A protein surface that mixes oily side chains with arginines poses a chemical problem: a partner must shield the nonpolar groups from water while leaving the charges solvated or paired. Here the surface belongs to an invasion protein from Herbaspirillum, and the partner is a 64-residue minibinder.

Target sequence: MYRPYKALILGATLASTLCAAPAGAANLCFEQAGARYGVSPLILQAIAQQESGMNPRALNRNRNGTRDIGIMQINSSWLGFLARYRISESDLLDACTNIHVGAWILGSNFQRMGVSWEALGAYNAVSPEKRARYATQVIARLRHLLREAR

Starting binder: MSIRRILSELLDRLLDDDGDGDDDTIEALMDATIQLLTYDDDDDNASSYSSSSFSASAPFDFFA

Modelled complex:
Amino acid sequence: MYRPYKALILGATLASTLCAAPAGAANLCFEQAGARYGVSPLILQAIAQQESGMNPRALNRNRNGTRDIGIMQINSSWLGFLARYRISESDLLDACTNIHVGAWILGSNFQRMGVSWEALGAYNAVSPEKRARYATQVIARLRHLLREAR
Amino acid sequence: MSIRRILSELLDRLLDDDGDGDDDTIEALMDATIQLLTYDDDDDNASSYSSSSFSASAPFDFFA
Repeated sequence: MYRPYKALILGATLASTLCAAPAGAANLCFEQAGARYGVSPLILQAIAQQESGMNPRALNRNRNGTRDIGIMQINSSWLGFLARYRISESDLLDACTNIHVGAWILGSNFQRMGVSWEALGAYNAVSPEKRARYATQVIARLRHLLREAR
Repeated sequence: MSIRRILSELLDRLLDDDGDGDDDTIEALMDATIQLLTYDDDDDNASSYSSSSFSASAPFDFFA
């Protein structure tokens, strides 16, 4: 009458499978988010590489007490706004959610500032000098991505 | 002429320049690269990333 452990073994196997490939889903999310917010998926991938090295679990603390969260390094100052859409800090550790938020921020920059190097730099920085440096770094990532794509 | 070839040439001028370009030239090359990637329509896919349907009132409507 004792068969409960076989169901436990099967359940544990399924859980392991579900944890196996968080990074693989990220590629589709760049295409989907780019399409949704009117930004290039390649630019989004370049930002993710620059910000976190494609790490969905990246977490960095800033001097002002905010954090940069996940694959696109979303600043925690967005959490008050994101809560209206039921996006919590823990949701930002999901790569696809994080990529969509990052794409929205970049798309908003393009709408306000024009499609320009400064709008790209504004993703990361405030001063024009830092914006130019950031834009150059992201564009260097783009060259690498284009050389890998055939 | 393919978009990839144009982009490769722009990126090489921007990143491999020996420092001869002034800031205005570098900035123009960056803008050209970003705009080409953003507004590229040589792919006849019904591309939705070129859509102007961006909405400030419902930016994450997959939660609606």

All structures and binding effects described here are computed, and none has been checked by experiment. Each step makes replacements in the parent, the best binder design so far.

## Step 1: Positions 15, 58 and 62

What do L15F, A58G and F62P do together?

Prediction: The variant is a poorer predicted binder. In the parent, L15 rests on target A140 and R143, F62 meets target R36 and H100, and A58 has no lasting contact. The variant cannot be placed reliably, so the cause stays open.

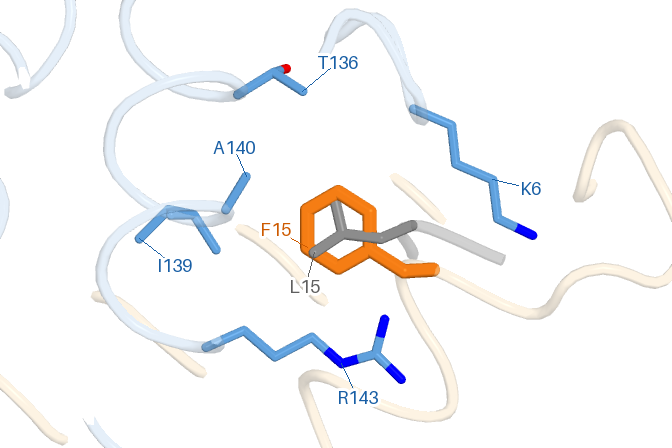
L15F near target I139, A140 and R143, with the old side chain gray, the new one orange and target residues blue. Throughout, dashed lines are the polar contacts of just the one model drawn; only those that persist from model to model count as bonds in the text.

## Step 2: Positions 4, 37 and 60

How does the binder respond to R4K, L37Q and F60L?

Prediction: Predicted binding is much weaker. R4 only grazes the target, but L37 sits against target L42, I43 and L142, and F60 among target residues including Y85 and W104. Added polarity at 37 or a lost ring at 60 could spoil this packing, though the new pose is uncertain.

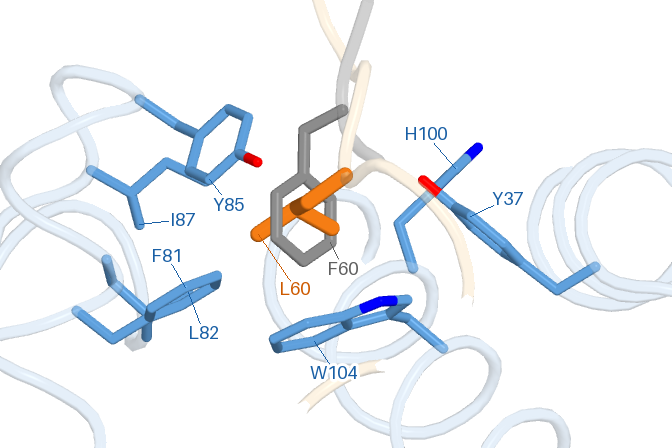
F60L among target Y37, L82, Y85 and W104.

## Step 3: Trading bulk

What if R4K comes with I34S and L37F?

Prediction: Predicted binding is about the same, and the parent stays. On the second helix, I34 occupies a hydrophobic patch of target I43, F110, W117, L120 and I139. The pose shifts, leaving S34 on target V115 while F37 takes over the patch, which suggests compensation. Position 4 remains peripheral.

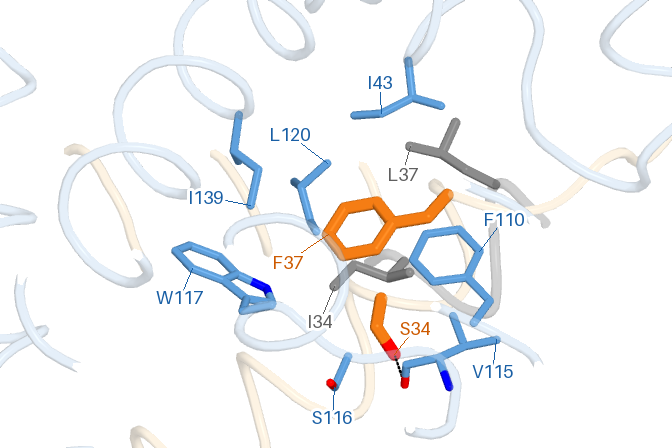
L37F and I34S near target F110, V115 and W117, with the old binder laid onto the new pose.

## Step 4: Branched side chains

Where do D31I, S48V and F62L lead?

Prediction: The variant is far less likely to bind, by the model. D31 hydrogen-bonds to the backbone of target W117, which an isoleucine side chain cannot do. F62 also loses its ring, while S48 has no steady contact to lose. Without a dependable pose, these costs are conjecture.

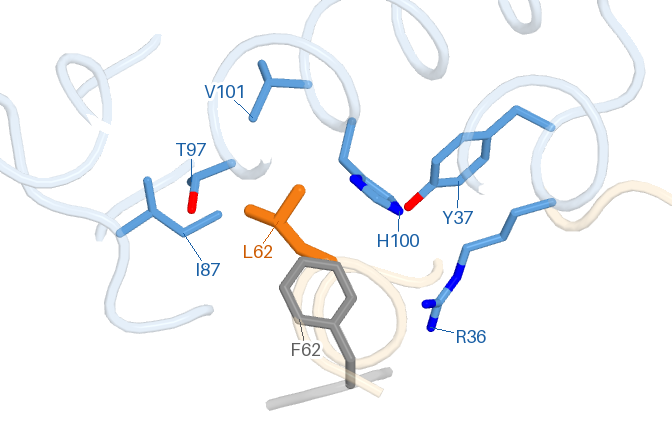
F62L near target R36 and H100, with the variant laid onto the parent's pose.

## Step 5: Positions 4, 37 and 63

What follows from R4Q, L37E and F63Y?

Prediction: This design is expected to be a weaker binder. Its placement is unresolved, but glutamate would bring charge to L37's oily surroundings, and tyrosine adds a hydroxyl to the ring that meets target I87.

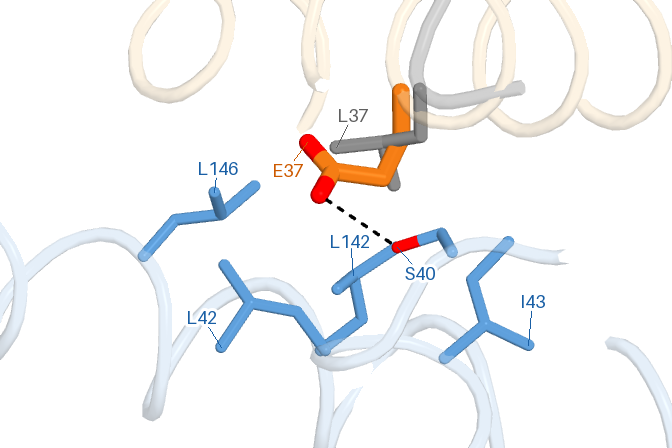
L37E beside target L42, I43 and L142.

## Step 6: Positions 35, 60 and 63

Do Q35S, F60Y and F63L help or hurt?

Prediction: Predicted binding is weaker. Q35 hydrogen-bonds to the backbone of target V115, and serine may be too short to reach. Both binder rings touching target I87 also change, and no reliable structure separates the effects.

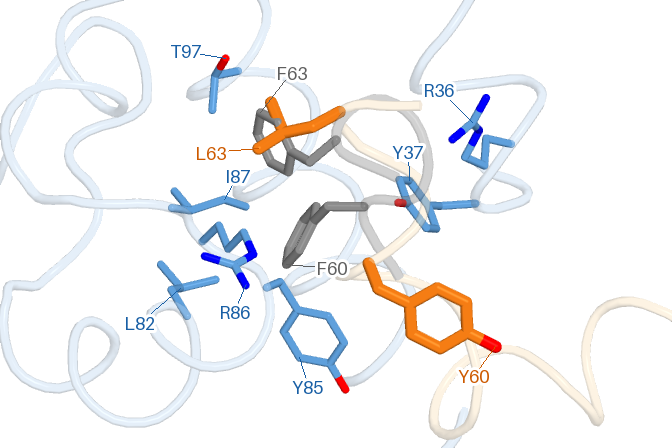
F60Y and F63L near target Y37, Y85 and I87.

## Step 7: Positions 30, 49 and 51

What about M30F, Y49L and S51D?

Prediction: The result is a much poorer predicted binder. Flexible M30 fits against target W117, A135 and I139, whereas Y49 and S51 make little contact. A rigid ring might crowd that space, though no trustworthy pose confirms it.

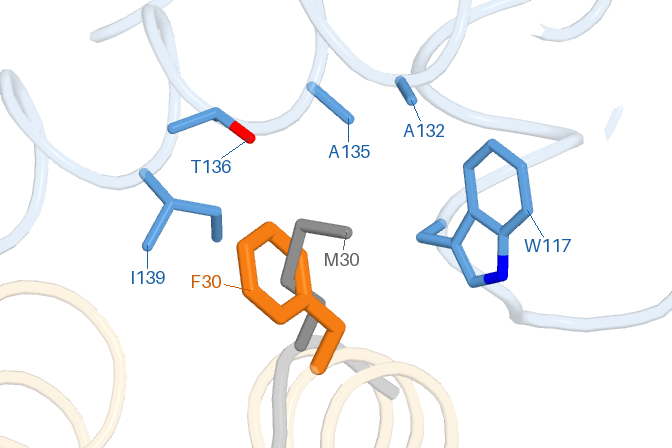
M30F beside target W117, A135 and I139.

## Step 8: Two leucines

What happens with L15V and L37A?

Prediction: By the model, the variant is less likely to bind. Its position is uncertain, but shorter side chains plausibly leave gaps, near target A140 for the first replacement and target I43 and L142 for the second.

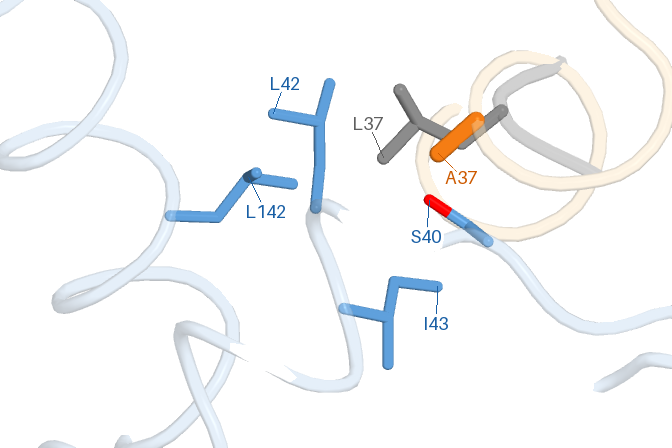
L37A beside target L42, I43 and L142.

## Step 9: Positions 27, 31 and 60

How do E27K, D31S and F60N fare?

Prediction: The variant is a comparable predicted binder and is not kept. K27 still leans on target W117, and S31 preserves the hydrogen bond to that residue's backbone. N60 merely brushes target Y85, but the pose shifts, and new packing by binder M30, A58 and P59 may offset the lost ring.

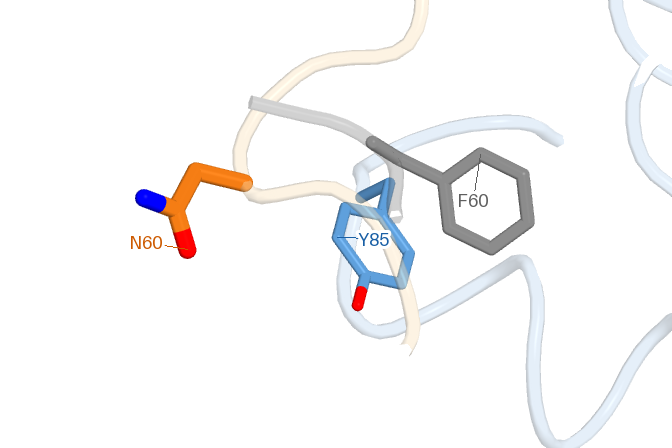
F60N near target Y85, with the old binder laid onto the new pose.

## Step 10: Positions 15, 38 and 52

What comes of L15F, T38I and S52T?

Prediction: A weaker binder is expected. In the parent, L15 touches target A140 and R143, T38 touches target V115, and S52 has no regular partner. With the new pose unsettled, these contacts do not explain the decline.

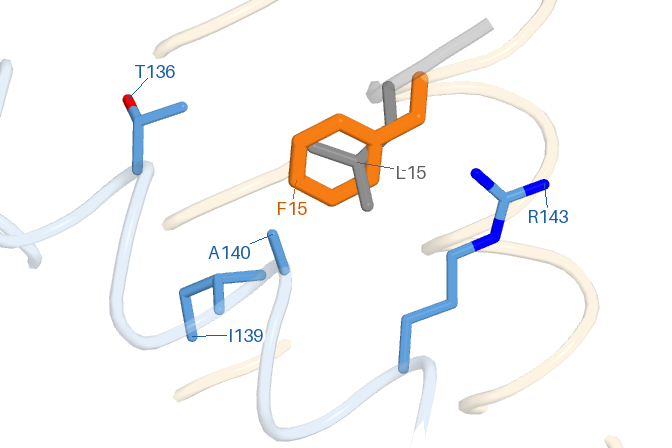
L15F beside target T136, I139, A140 and R143.

## Step 11: Moving charges

What is the effect of L37E, F54E and D61N?

Prediction: Predicted binding is weaker. Charge again replaces L37, the F54 ring lying on target Y37 and W104 disappears, and asparagine cannot keep D61's salt bridge to target R36. Any of these could matter, and no clear pose emerges.

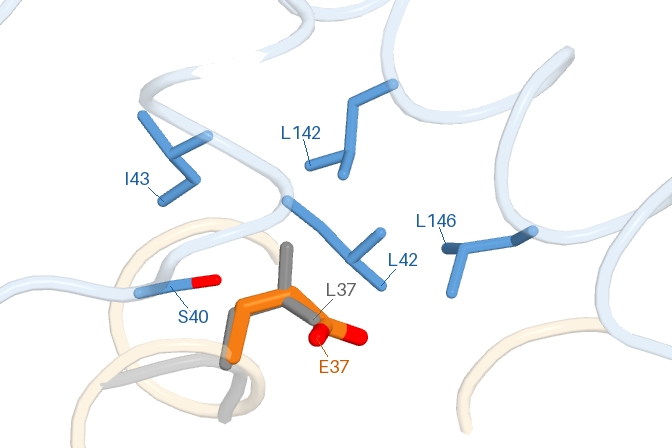
L37E near target S40, L42, I43 and L142.

## Step 12: Positions 27 and 50

What if E27K is paired with S50A?

Prediction: The variant is a better predicted binder and becomes the parent. Position 27 stays against target W117, and position 50 still has no steady contact. Binder M30 gains target T136, while salt bridges to target R36 and R147 are lost. The contacts offer no clear reason for the gain.

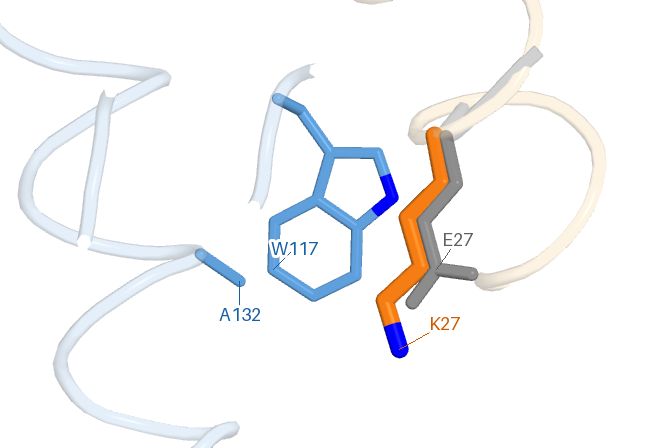
E27K beside target W117 and A132.

## Step 13: Positions 15, 30 and 62

How does this parent take L15F, M30L and F62P?

Prediction: Predicted binding is much stronger, and all three carry forward. F15 keeps leucine's contacts and adds target T136 and I139. L30 holds target W117, A135 and I139. P62 meets target Y85, whereas F62 has no steady contact in this parent, and the binder's tail gains backbone hydrogen bonds to target Y85 and Y37.

Broader packing and a stiffer tail may both help. Yet L15F and F62P also appear in the poorer variant of step 1, so their value seems to depend on the accompanying sequence.

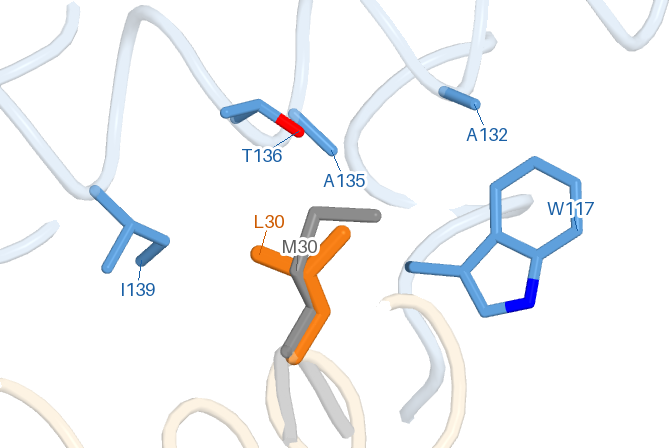
M30L beside target W117, A135 and I139.

## Step 14: Positions 7, 12 and 54

What do L7E, D12N and F54A bring?

Prediction: The variant is expected to be a far weaker binder. E7 loses leucine's contact with target L146, and N12 offers target R143 a hydrogen bond in place of a salt bridge. Position 54 hardly touches the target either way, so the first helix is the likelier source of the loss.

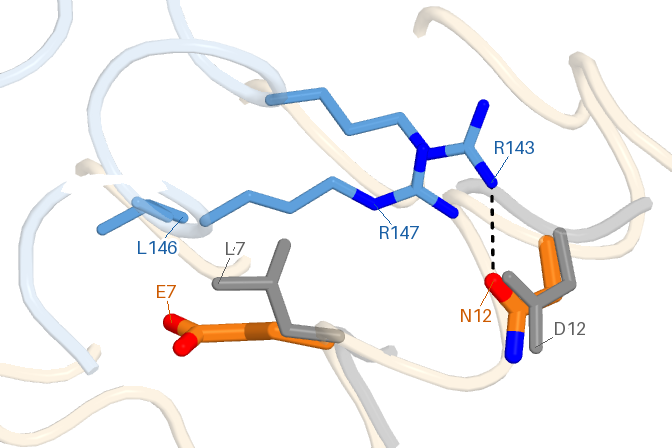
D12N and L7E near target R143, L146 and R147.

## Step 15: Three hydroxyls

Which way do F15T, F54Y and A56Y move the design?

Prediction: It is much less likely to bind, by the model. T15 hydrogen-bonds to target R143 but gives up target T136, I139 and A140, and binder D16 loses its salt bridge. Both tyrosines only skim the surface, apparently too little to compensate.

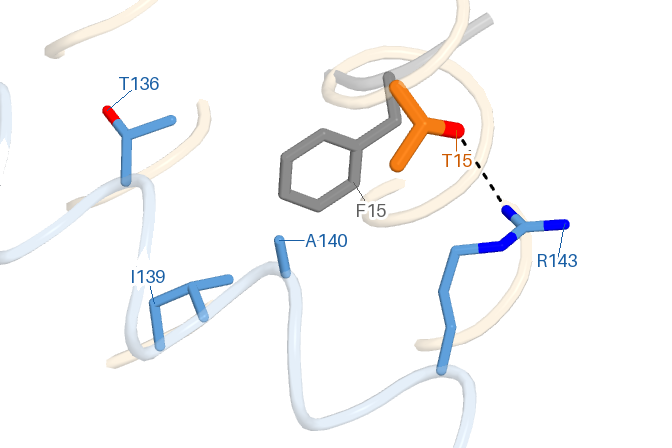
F15T beside target T136, I139, A140 and R143.

## Step 16: Positions 33, 54 and 60

What results from T33I, F54E and F60N?

Prediction: The variant is expected to be a stronger binder and becomes the parent. I33 meets target I139 as threonine does, perhaps with a better nonpolar match, and E54 gives up only a glancing contact. N60 loses the ring's packing but keeps the backbone hydrogen bond to target Y85. In the shifted pose, binder F63 covers the target residues that F60 leaves, which may make that ring dispensable.

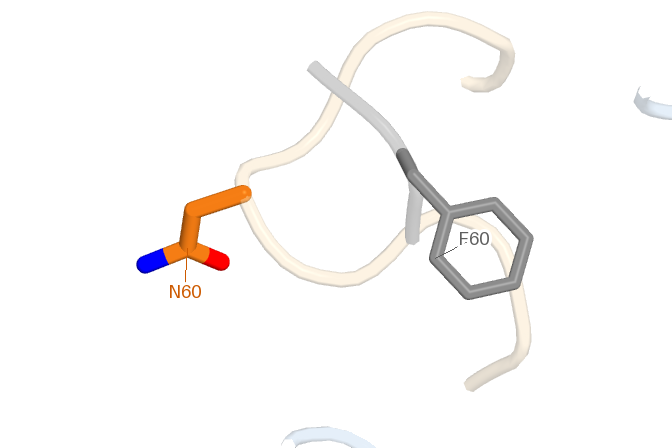
F60N with the old binder laid onto the new pose and no target residue close enough to draw.

## Step 17: Positions 34, 35 and 49

How do I34F, Q35N and Y49W play out?

Prediction: Predicted binding is far weaker, so the parent stays. Phenylalanine may overfill I34's patch, and asparagine may fall short of the backbone of target V115. Y49 has no stable contact. Both explanations are tentative, since the variant has no reliable pose.

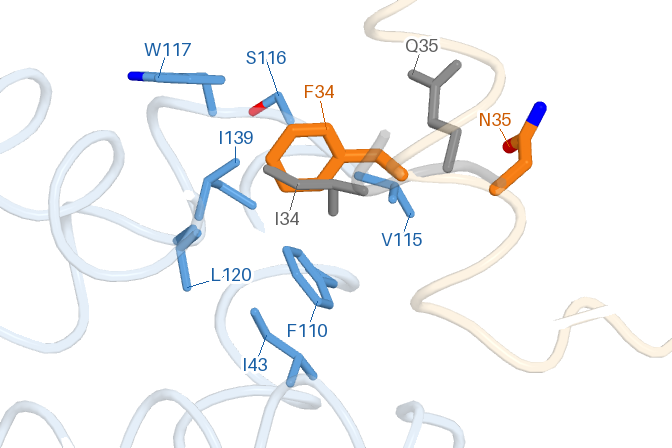
I34F and Q35N near target F110, V115, W117 and L120.

## What this target wants

The best design comes from step 16 and is a far better predicted binder than the start. It carries L15F, E27K, M30L, T33I, S50A, F54E, F60N and F62P.

Final binder: MSIRRILSELLDRLFDDDGDGDDDTIKALLDAIIQLLTYDDDDDNASSYASSSESASAPNDPFA

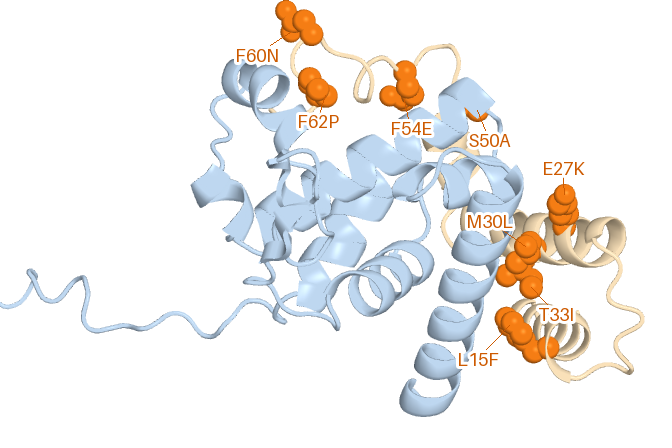
The final complex, with the target pale blue, the binder pale orange and side chains that differ from the start as orange spheres.

Because no replacement is tested alone, individual preferences are inferred. On the binder's first helix, the predictions favor hydrophobic L7, L11 and F15 along the target helix spanning T136 to L146, with acidic D12 and D16 paired to target R143.

On the second helix, they favor aliphatic side chains at 30, 33, 34 and 37 over target I43, W117, I139 and L142, and polar ones at 31 and 35 that reach the target's backbone. In the tail, they favor backbone hydrogen bonds, with P62 and F63 against target Y85 and W104.

The predictions generally disfavor small or polar residues at binder positions 15 and 37, charge at 7, loss of the acid at 12, shortening at 35, and aromatic bulk at 30 or 34. Removing a large nonpolar side chain appears tolerable when a neighbor can take over its packing.